# Mutating an antibody Fv against a HigB family toxin

The target is a type II toxin-antitoxin system HigB family toxin from the Bacteroidota/Chlorobiota group.

Target sequence: MKPIRNLIDEIENGNFESPQELIKTRPDADCVHGGEFYFFDINIHRTLILIEFEENGAATIVWAGNHDDYELTFKNNRKVIKKWLRDNDWI

Starting Fv, numbered sequentially along each chain: VH: EVQLVQSGAEVKKPGSSVKVSCKASGYTFRSSAISWVRQAPGQGLEWMGEIIVILDFPYYAQKFQGRVTITADESTSTAYMELSSLRSEDTAVYYCARGDLSIKGLLYWGQGTLVTVSS VL: NFMLTQPHSVSESPGKTVTISCTRSSGRIRRRLLQWYQQRPGSAPTTVIYRGSKRFSGVPDRFSGSIDSSSNSASLTISGLKTEDEADYYCQSRDSSHRAFVFGGGTKLTVL

The predicted pose of the binder on its target:
């Protein structure tokens, strides 16, 4: 999907040094943990991306799903998201 | 039970293309990544690329960029790998394999498809 | 990109323990990004270890995986060797991004 490729390219080529710089360019970024894990809406999908500012803004797709998948997995709850990240060895 | 069933063996001439299918069952197909890995006779495993199914978002190994196309059809739970401009060096067994985005590795493997390229 | 180096072959007697190494050439080896696969002759590979040390479903507990940060390497250890363990073993890793996916060269395990 071209929109996700454009997003990944934007993050990795943007030379962002901090979460604040990222959000200035992408105010749609929804930071959910540690200044490094962000949800983006890409068409009808939610995509969880790890952005490593110390790794030249390397972007990793951590999870993707539709609205129902998101609700079943994360229950619209930051504590559940954090637990999921820990259970999957991301944090 | 998770299964990945691939299309049958193919014999191809140099310069032609091959398209291998990989039909998935036993899990929610759209929520996975499907990788393609090949193995030439007597050789090791070589990653060709993957597709993140729900995003329709492929990644390709640099060696195959421009020759490989990986696609997925959610309605039939089938992934495809097409390799063009075939050469004798492309003779190999081609595997599809399912991974989880969070694991960044492969968990379930198809049975393999032998593609023979000969003049 | 980086390389993963494995010994070409190892051998050991039934009932004994063998360790297969996998050394990363550049960049830090990361446990959560490291997998091991088994391939018996004539068969498709199967997954043995994921995230460096977790056994995949159905894998006997005599298979274990570990990481040694000081040598930048991973190890697959098989105790209580059985003749059915005779196979090729591949490690695999990637960068945290989607830019690289690398298999080791493979190790042929012979059980004598």
């Amino acid at each position: 999907m071209k929109p996700i490729r454009n997003l990944i390219d934007e993050i990795e080529n943007g030379n962002f040094e901090s979460p604040q710089e990222l959000i200035k360019t992408r105010p749609d970024a929804d930071c959910v943990h540690g200044g490094e894990f962000y949800f983006f809406d890409i068409n009808i999908h939610r995509t969880l991306i790890l952005i490593e500012f110390e790794e030249n803004g390397a972007a990793t797709i951590v999870w993707a799903g539709n609205h129902d998948d998101y609700e079943l997995t994360f229950k619209n709850n930051r504590k559940v998201i954090k637990k999921w990240l820990r259970d999957n060895d991301w944090i | 039970e998770v299964q990945l069933v691939q299309s049958g063996a193919e014999v191809k001439k140099p310069g032609s293309s091959v398209k291998v299918s990989c039909k998935a069952s036993g899990y929610t197909f759209r929520s996975s990544a499907i990788s393609w890995v090949r193995q030439a006779p007597g050789q090791g495993l070589e990653w060709m690329g993957e597709i993140i199914v729900i995003l329709d978002f492929p990644y390709y190994a640099q060696k195959f960029q421009g020759r490989v196309t990986i696609t997925a059809d959610e309605s039939t739970s089938t992934a495809y790998m097409e390799l063009s401009s075939l050469r004798s060096e492309d003779t190999a067994v081609y595997y599809c394999a399912r991974g989880d985005l969070s694991i960044k590795g492969l968990l379930y493997w198809g049975q393999g498809t032998l593609v023979t390229v000969s003049s | 990109n980086f390389m993963l180096t494995q010994p070409h072959s190892v051998s050991e007697s039934p009932g004994k323990t063998v360790t297969i190494s996998c050394t990363r050439s550049s960049g830090r080896i990361r446990r959560r990004l490291l997998q091991w696969y088994q391939q018996r002759p004539g068969s498709a590979p199967t997954t043995v270890i994921y995230r460096g040390s977790k056994r995949f479903s159905g894998v006997p507990d005599r298979f274990s995986g570990s990481i040694d940060s000081s040598s930048n390497s991973a190890s697959l250890t098989i105790s209580g060797l059985k003749t059915e363990d005779e196979a090729d073993y591949y490690c695999q890793s990637r960068d945290s991004s989607h830019r690289a996916f690398v298999f080791g060269g493979g190790t042929k395990l012979t059980v004598l």

All structures here are computed rather than measured, so read every effect on binding as a prediction.

## Mutant 1

Heavy L101, in CDR-H3, rests against target W63. What does heavy L101P do?

Prediction: It is predicted to impair binding, and the starting design remains the incumbent. The model cannot place this mutant reliably, so its contacts are unknown. Proline may both shorten the hydrophobic reach and constrain the loop's backbone.

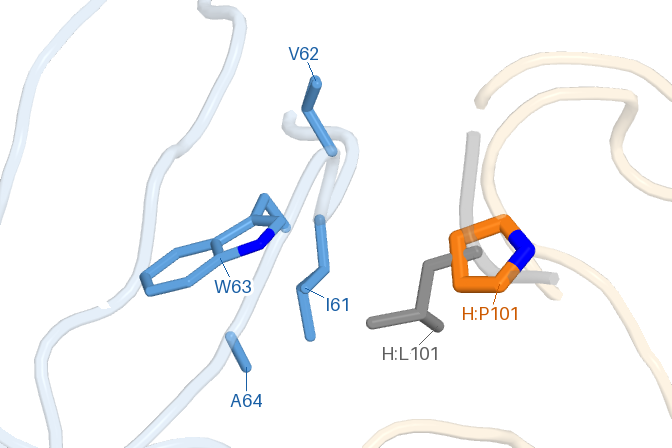
Heavy L101P laid onto the earlier design's pose, with the old side chain gray, the new one orange and target I61, V62, W63 and A64 blue. Each close-up shows one of several predicted models, with close polar atoms joined by dashes; the text follows the consensus of the predictions, so the two can differ.

## Mutant 2

In CDR-H2, heavy L55 nestles against target H45, I61 and A64 and shares a backbone hydrogen bond with target M1. Heavy Y59 grazes target I61. How does heavy L55K/Y59G fare?

Prediction: The pair is predicted to be severely damaging and is dropped. No dependable bound structure emerges. A charge in a largely nonpolar site could be costly, as could a glycine that loosens the loop, but their effects cannot be separated.

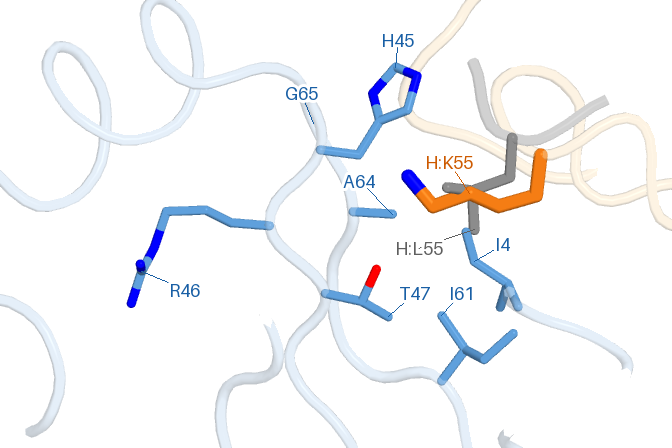
Heavy L55K, with target residues including I4, H45, I61 and A64.

## Mutant 3

Light R94, in CDR-L3, makes no lasting contact with the target. Does light R94Y matter?

Prediction: It is predicted to improve binding greatly, and the mutant becomes the incumbent. The tyrosine lies against target T60. Heavy L101 also reaches target V62, and heavy S102 hydrogen-bonds to target W90, while light S96 and H98 lose contacts around target T60 and I61. The ring probably offers a packing surface that flexible arginine did not, letting the neighbouring loops settle differently.

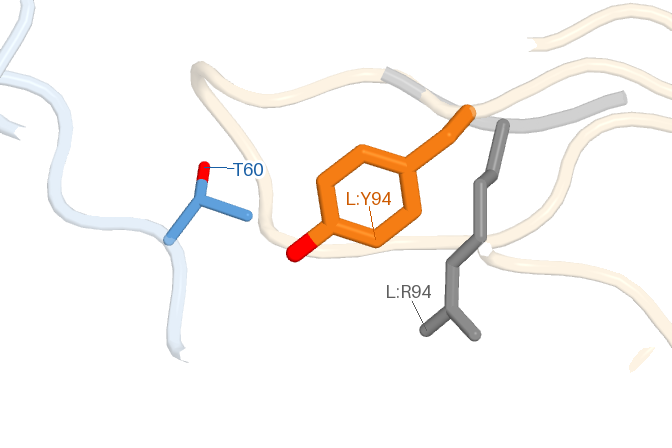
Light R94Y, with target T60.

## Mutant 4

Heavy L101 now touches target V62 and W63, and light K54, in CDR-L2, forms a salt bridge with target D89. What follows from heavy L101I with light K54N?

Prediction: The combination is predicted to be advantageous, and both mutations carry forward. Heavy I101 shifts onto target I61 and V62, while light N54 makes no steady contact. Heavy S102 loses contacts with target N88 and W90, and light R30 loses a salt bridge to target E52. Isoleucine may fit this hydrophobic strand better, but the contacts do not clearly explain the gain, and neither mutation is tested alone.

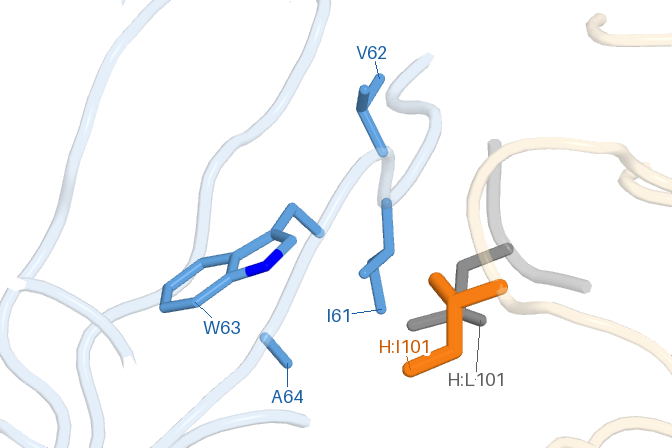
Heavy L101I, with target I61, V62, W63 and A64.

## Mutant 5

Heavy I101 sits on target I61 and V62. Light R51, in CDR-L2, touches and hydrogen-bonds to target N88. What is the effect of heavy I101F with light R51Q?

Prediction: By the model, this mutant is far less likely to bind, so the incumbent stays. Its position on the target is uncertain. Phenylalanine may be too bulky beside the strand, and glutamine gives up arginine's reach and charge near an acidic patch. Either could be responsible.

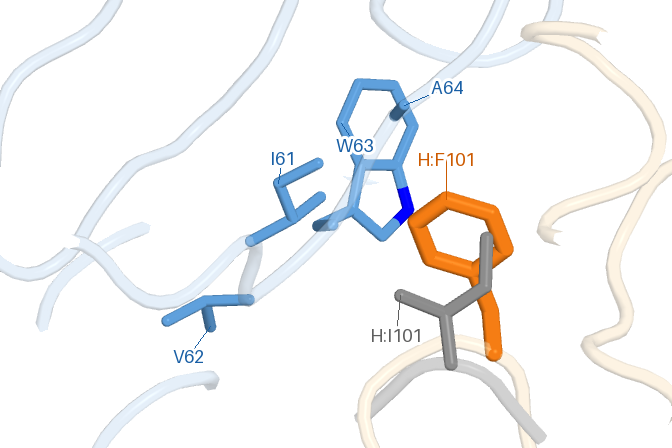
Heavy I101F, with target I61, V62, W63 and A64.

## Mutant 6

Heavy S102, in CDR-H3, touches target W84 and hydrogen-bonds through its backbone to target W90. Light S97, in CDR-L3, brushes target E55 and A58. What happens with heavy S102N and light S97G?

Prediction: Together they are predicted to be helpful, giving a new incumbent. Heavy N102 lies against target W84 and N88 and hydrogen-bonds to target N88 and W90, while light R51 gives up its hydrogen bond to target N88. Light G97 only skims target A58. Asparagine's amide, both a donor and an acceptor, plausibly suits this site, though added loop flexibility from glycine may contribute.

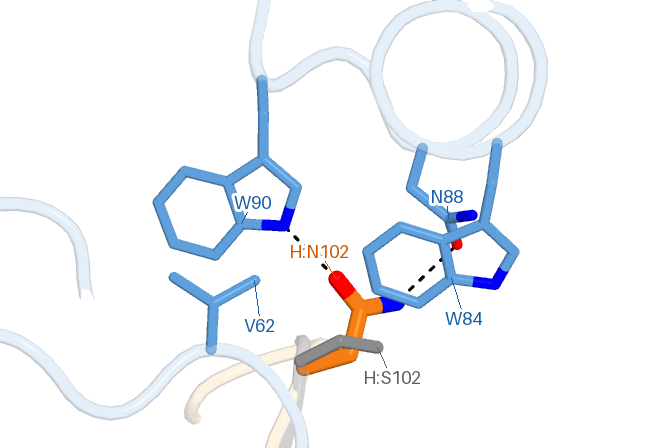
Heavy S102N, with target V62, W84, N88 and W90.

## Mutant 7

Heavy L55 now fits among target I4, H45, I61 and A64. How does heavy L55M compare?

Prediction: Methionine is predicted to be harmful, and leucine stays. The new side chain keeps target I4, H45 and A64 but trades I61 for I42. Light R51 regains its hydrogen bond to target N88. Leucine's branched tip probably fills this pocket better than a straight, more flexible chain.

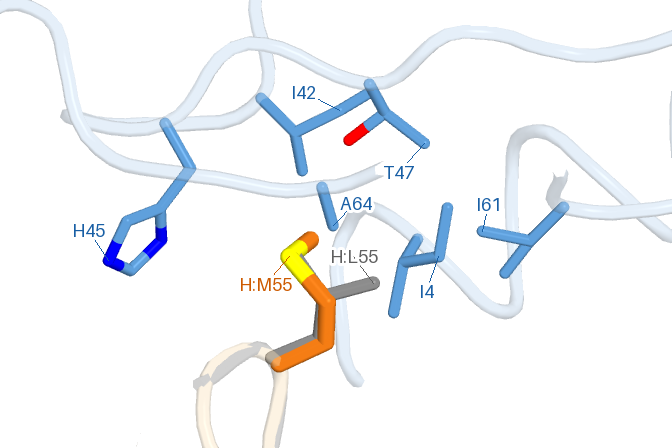
Heavy L55M, with target residues including I4, I42, H45, I61 and A64.

## Mutant 8

Light R32, in CDR-L1, hydrogen-bonds to the backbone of target N88 and D89 and leans on target D89 and W90. Light R99, in CDR-L3, forms a salt bridge with target E12. What does light R32M/R99G do?

Prediction: It is predicted to impair binding sharply and is not kept. Light M32 preserves the packing without the hydrogen bonds, and light G99 loses the salt bridge. Heavy I52, I54 and P58 also lose contacts, although light R30 and R51 gain some. Removing polar anchors at separate sites may shift the whole Fv, but each mutation's share is unknown.

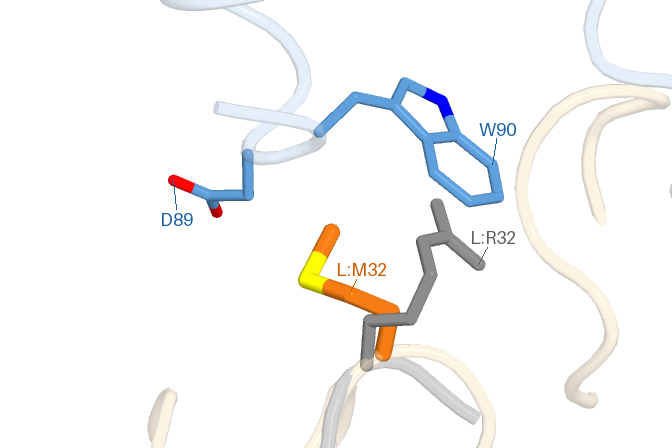
Light R32M, with the old binder laid onto the new pose and target D89 and W90 drawn.

## Mutant 9

Heavy I54, in CDR-H2, covers target H45, A64 and G65, and light Y94 meets target T60. How does heavy I54V with light Y94R fare?

Prediction: The model finds this mutant less likely to bind, and the incumbent holds. Heavy V54 retains only target A64, and light R94 has no stable partner. Elsewhere, light R31 and R99 lose salt bridges while light R30 gains one. Reduced packing at both mutated sites is a likely cause, although undoing the mutation from mutant 3 could suffice.

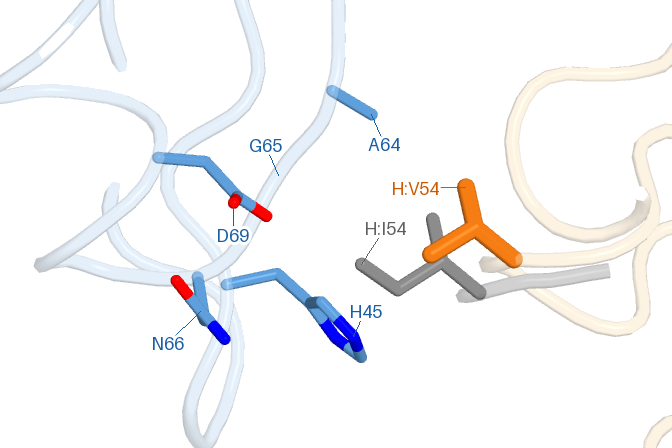
Heavy I54V, with target H45, A64, G65, N66 and D69.

## Mutant 10

Heavy I54 and L55 both touch target H45 and A64. The former also reaches target G65, and the latter target I4 and I61. What comes of heavy I54S/L55N?

Prediction: These mutations are predicted to be very harmful, and neither is kept. The model settles on no reliable binding arrangement. Smaller, polar side chains presumably cover this mostly hydrophobic surface poorly and are costlier to remove from water.

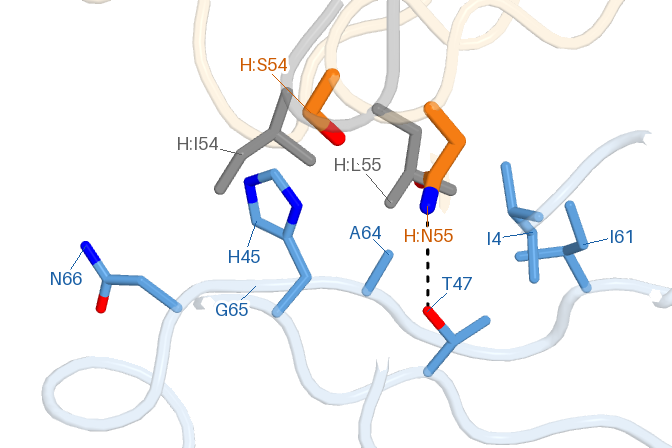
Heavy I54S/L55N, with target residues including I4, H45, I61, A64 and G65.

## Mutant 11

Heavy I101 contacts target I61 and V62, while light R31, in CDR-L1, forms a salt bridge with target D89. What about heavy I101T with light R31H?

Prediction: The pair is predicted to be damaging, leaving the incumbent in place. Heavy T101 only grazes target I61, V62, W63 and W90, and light H31 has no persistent contact. Threonine branches like isoleucine but is smaller and more polar, which may loosen the packing. This mutant alone cannot separate that from the lost salt bridge.

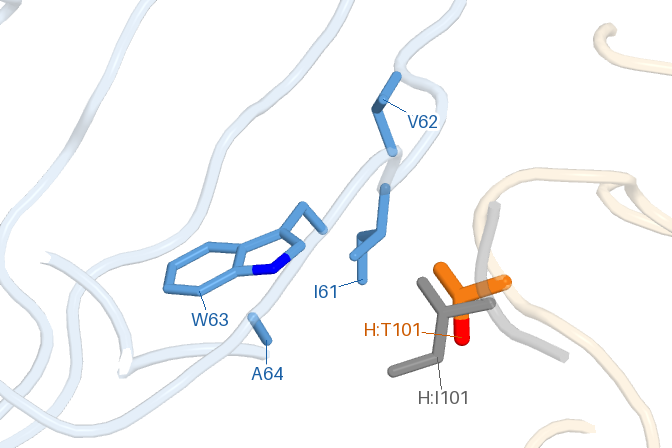
Heavy I101T, with target I61, V62, W63 and A64.

## Mutant 12

Light R31 pairs its charge with target D89. What does light R31N do on its own?

Prediction: It is predicted to be tolerated, with essentially no change, and the incumbent is retained. The salt bridge disappears, while light R51 gains a hydrogen bond to target N88. The bridge seems dispensable, perhaps because other arginines already engage this target loop. That points tentatively to heavy I101T as the costlier mutation in mutant 11.

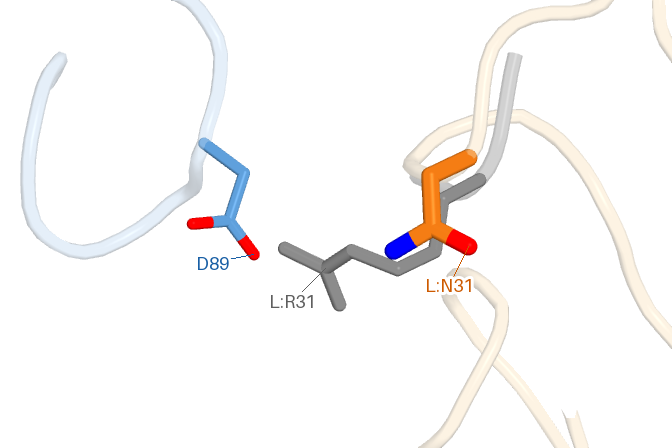
Light R31N, with target D89.

## Mutant 13

Heavy L55 touches target I4, H45, I61 and A64, and heavy I101 touches target I61 and V62. What is the effect of heavy L55I/I101T?

Prediction: Binding is much less likely, by the model, and the mutant is set aside. Heavy I55 keeps only target I4 and H45, and heavy T101 again makes only glancing contacts, although heavy I54 gains a backbone hydrogen bond to target H45. The loss exceeds that of mutant 11, suggesting that the position of leucine's branch matters, or that loosening two holds on target I61 is especially costly.

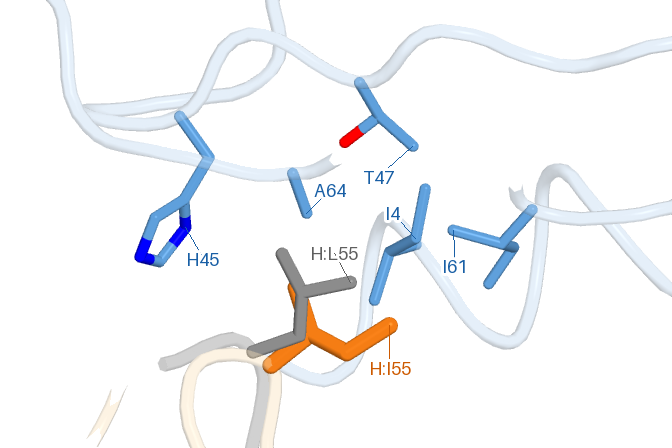
Heavy L55I, with target I4, H45, T47, I61 and A64.

## Mutant 14

Light R32 lies along target D89 and W90 and hydrogen-bonds to the backbone of target N88 and D89. How does light R32F compare?

Prediction: Phenylalanine is predicted to impair binding, so arginine stays. The ring touches only target D89, and light R51 loses its hydrogen bond to the backbone of target D87. Like methionine in mutant 8, this side chain cannot donate hydrogen bonds, which the target loop's backbone appears to favor.

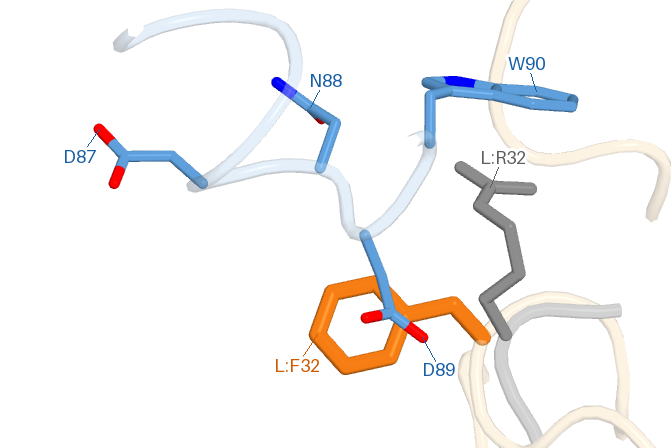
Light R32F, with target D87, N88, D89 and W90.

## Mutant 15

Heavy N102 rests on target W84 and N88 and hydrogen-bonds to target N88 and W90. Light R31 forms a salt bridge with target D89. What follows from heavy N102V with light R31N?

Prediction: The combination is predicted to be highly damaging and is not carried forward. Heavy V102 touches target W84, N88 and W90 without hydrogen bonding, and light N31 has no steady partner. Light R32 and S96 also lose hydrogen bonds. Because light R31N alone is predicted to be harmless, valine is the likely cause, probably because it cannot replace the amide's polar contacts.

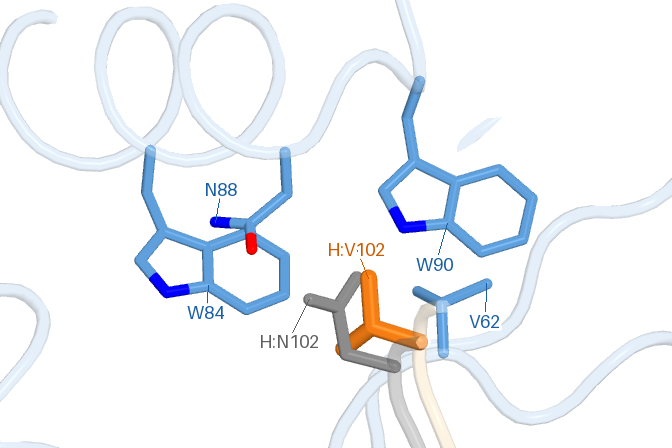
Heavy N102V, with target V62, W84, N88 and W90.

## The final incumbent

The best design overall is mutant 6, which carries heavy L101I/S102N and light K54N/R94Y/S97G. By the model, it is far more likely to bind than the start, and its interface is confidently predicted.

Final sequence: VH: EVQLVQSGAEVKKPGSSVKVSCKASGYTFRSSAISWVRQAPGQGLEWMGEIIVILDFPYYAQKFQGRVTITADESTSTAYMELSSLRSEDTAVYYCARGDINIKGLLYWGQGTLVTVSS VL: NFMLTQPHSVSESPGKTVTISCTRSSGRIRRRLLQWYQQRPGSAPTTVIYRGSNRFSGVPDRFSGSIDSSSNSASLTISGLKTEDEADYYCQSYDSGHRAFVFGGGTKLTVL

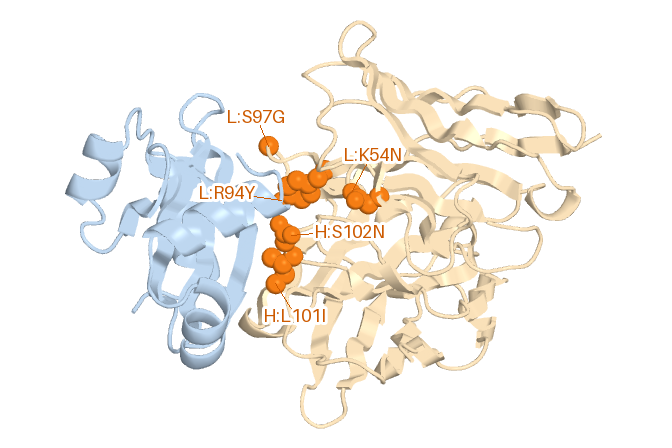
The whole final complex, with the target pale blue, the binder pale orange and side chains that differ from the start as orange spheres.

## What this target wants

The predictions favor closely fitted hydrophobic side chains along the target strand from T60 to G65 and nearby I4 and H45. That means isoleucine at heavy 54 and 101, leucine at heavy 55 and tyrosine at light 94. Heavy I52 and F57 also cover this surface but are untested.

Around target N88, D89 and W90, they favor hydrogen bonding, from asparagine at heavy 102 and arginine at light 32. Light R51 and R99 may matter too, though each is changed only alongside another mutation. The salt bridges from light 31 and 54 to target D89 appear expendable.

The predictions argue against polar or charged residues on the hydrophobic patch, proline and possibly a bulky ring at heavy 101, and even close substitutes for leucine at heavy 55. At heavy 102 and light 32, they disfavor nonpolar side chains that touch the target without hydrogen-bonding to it.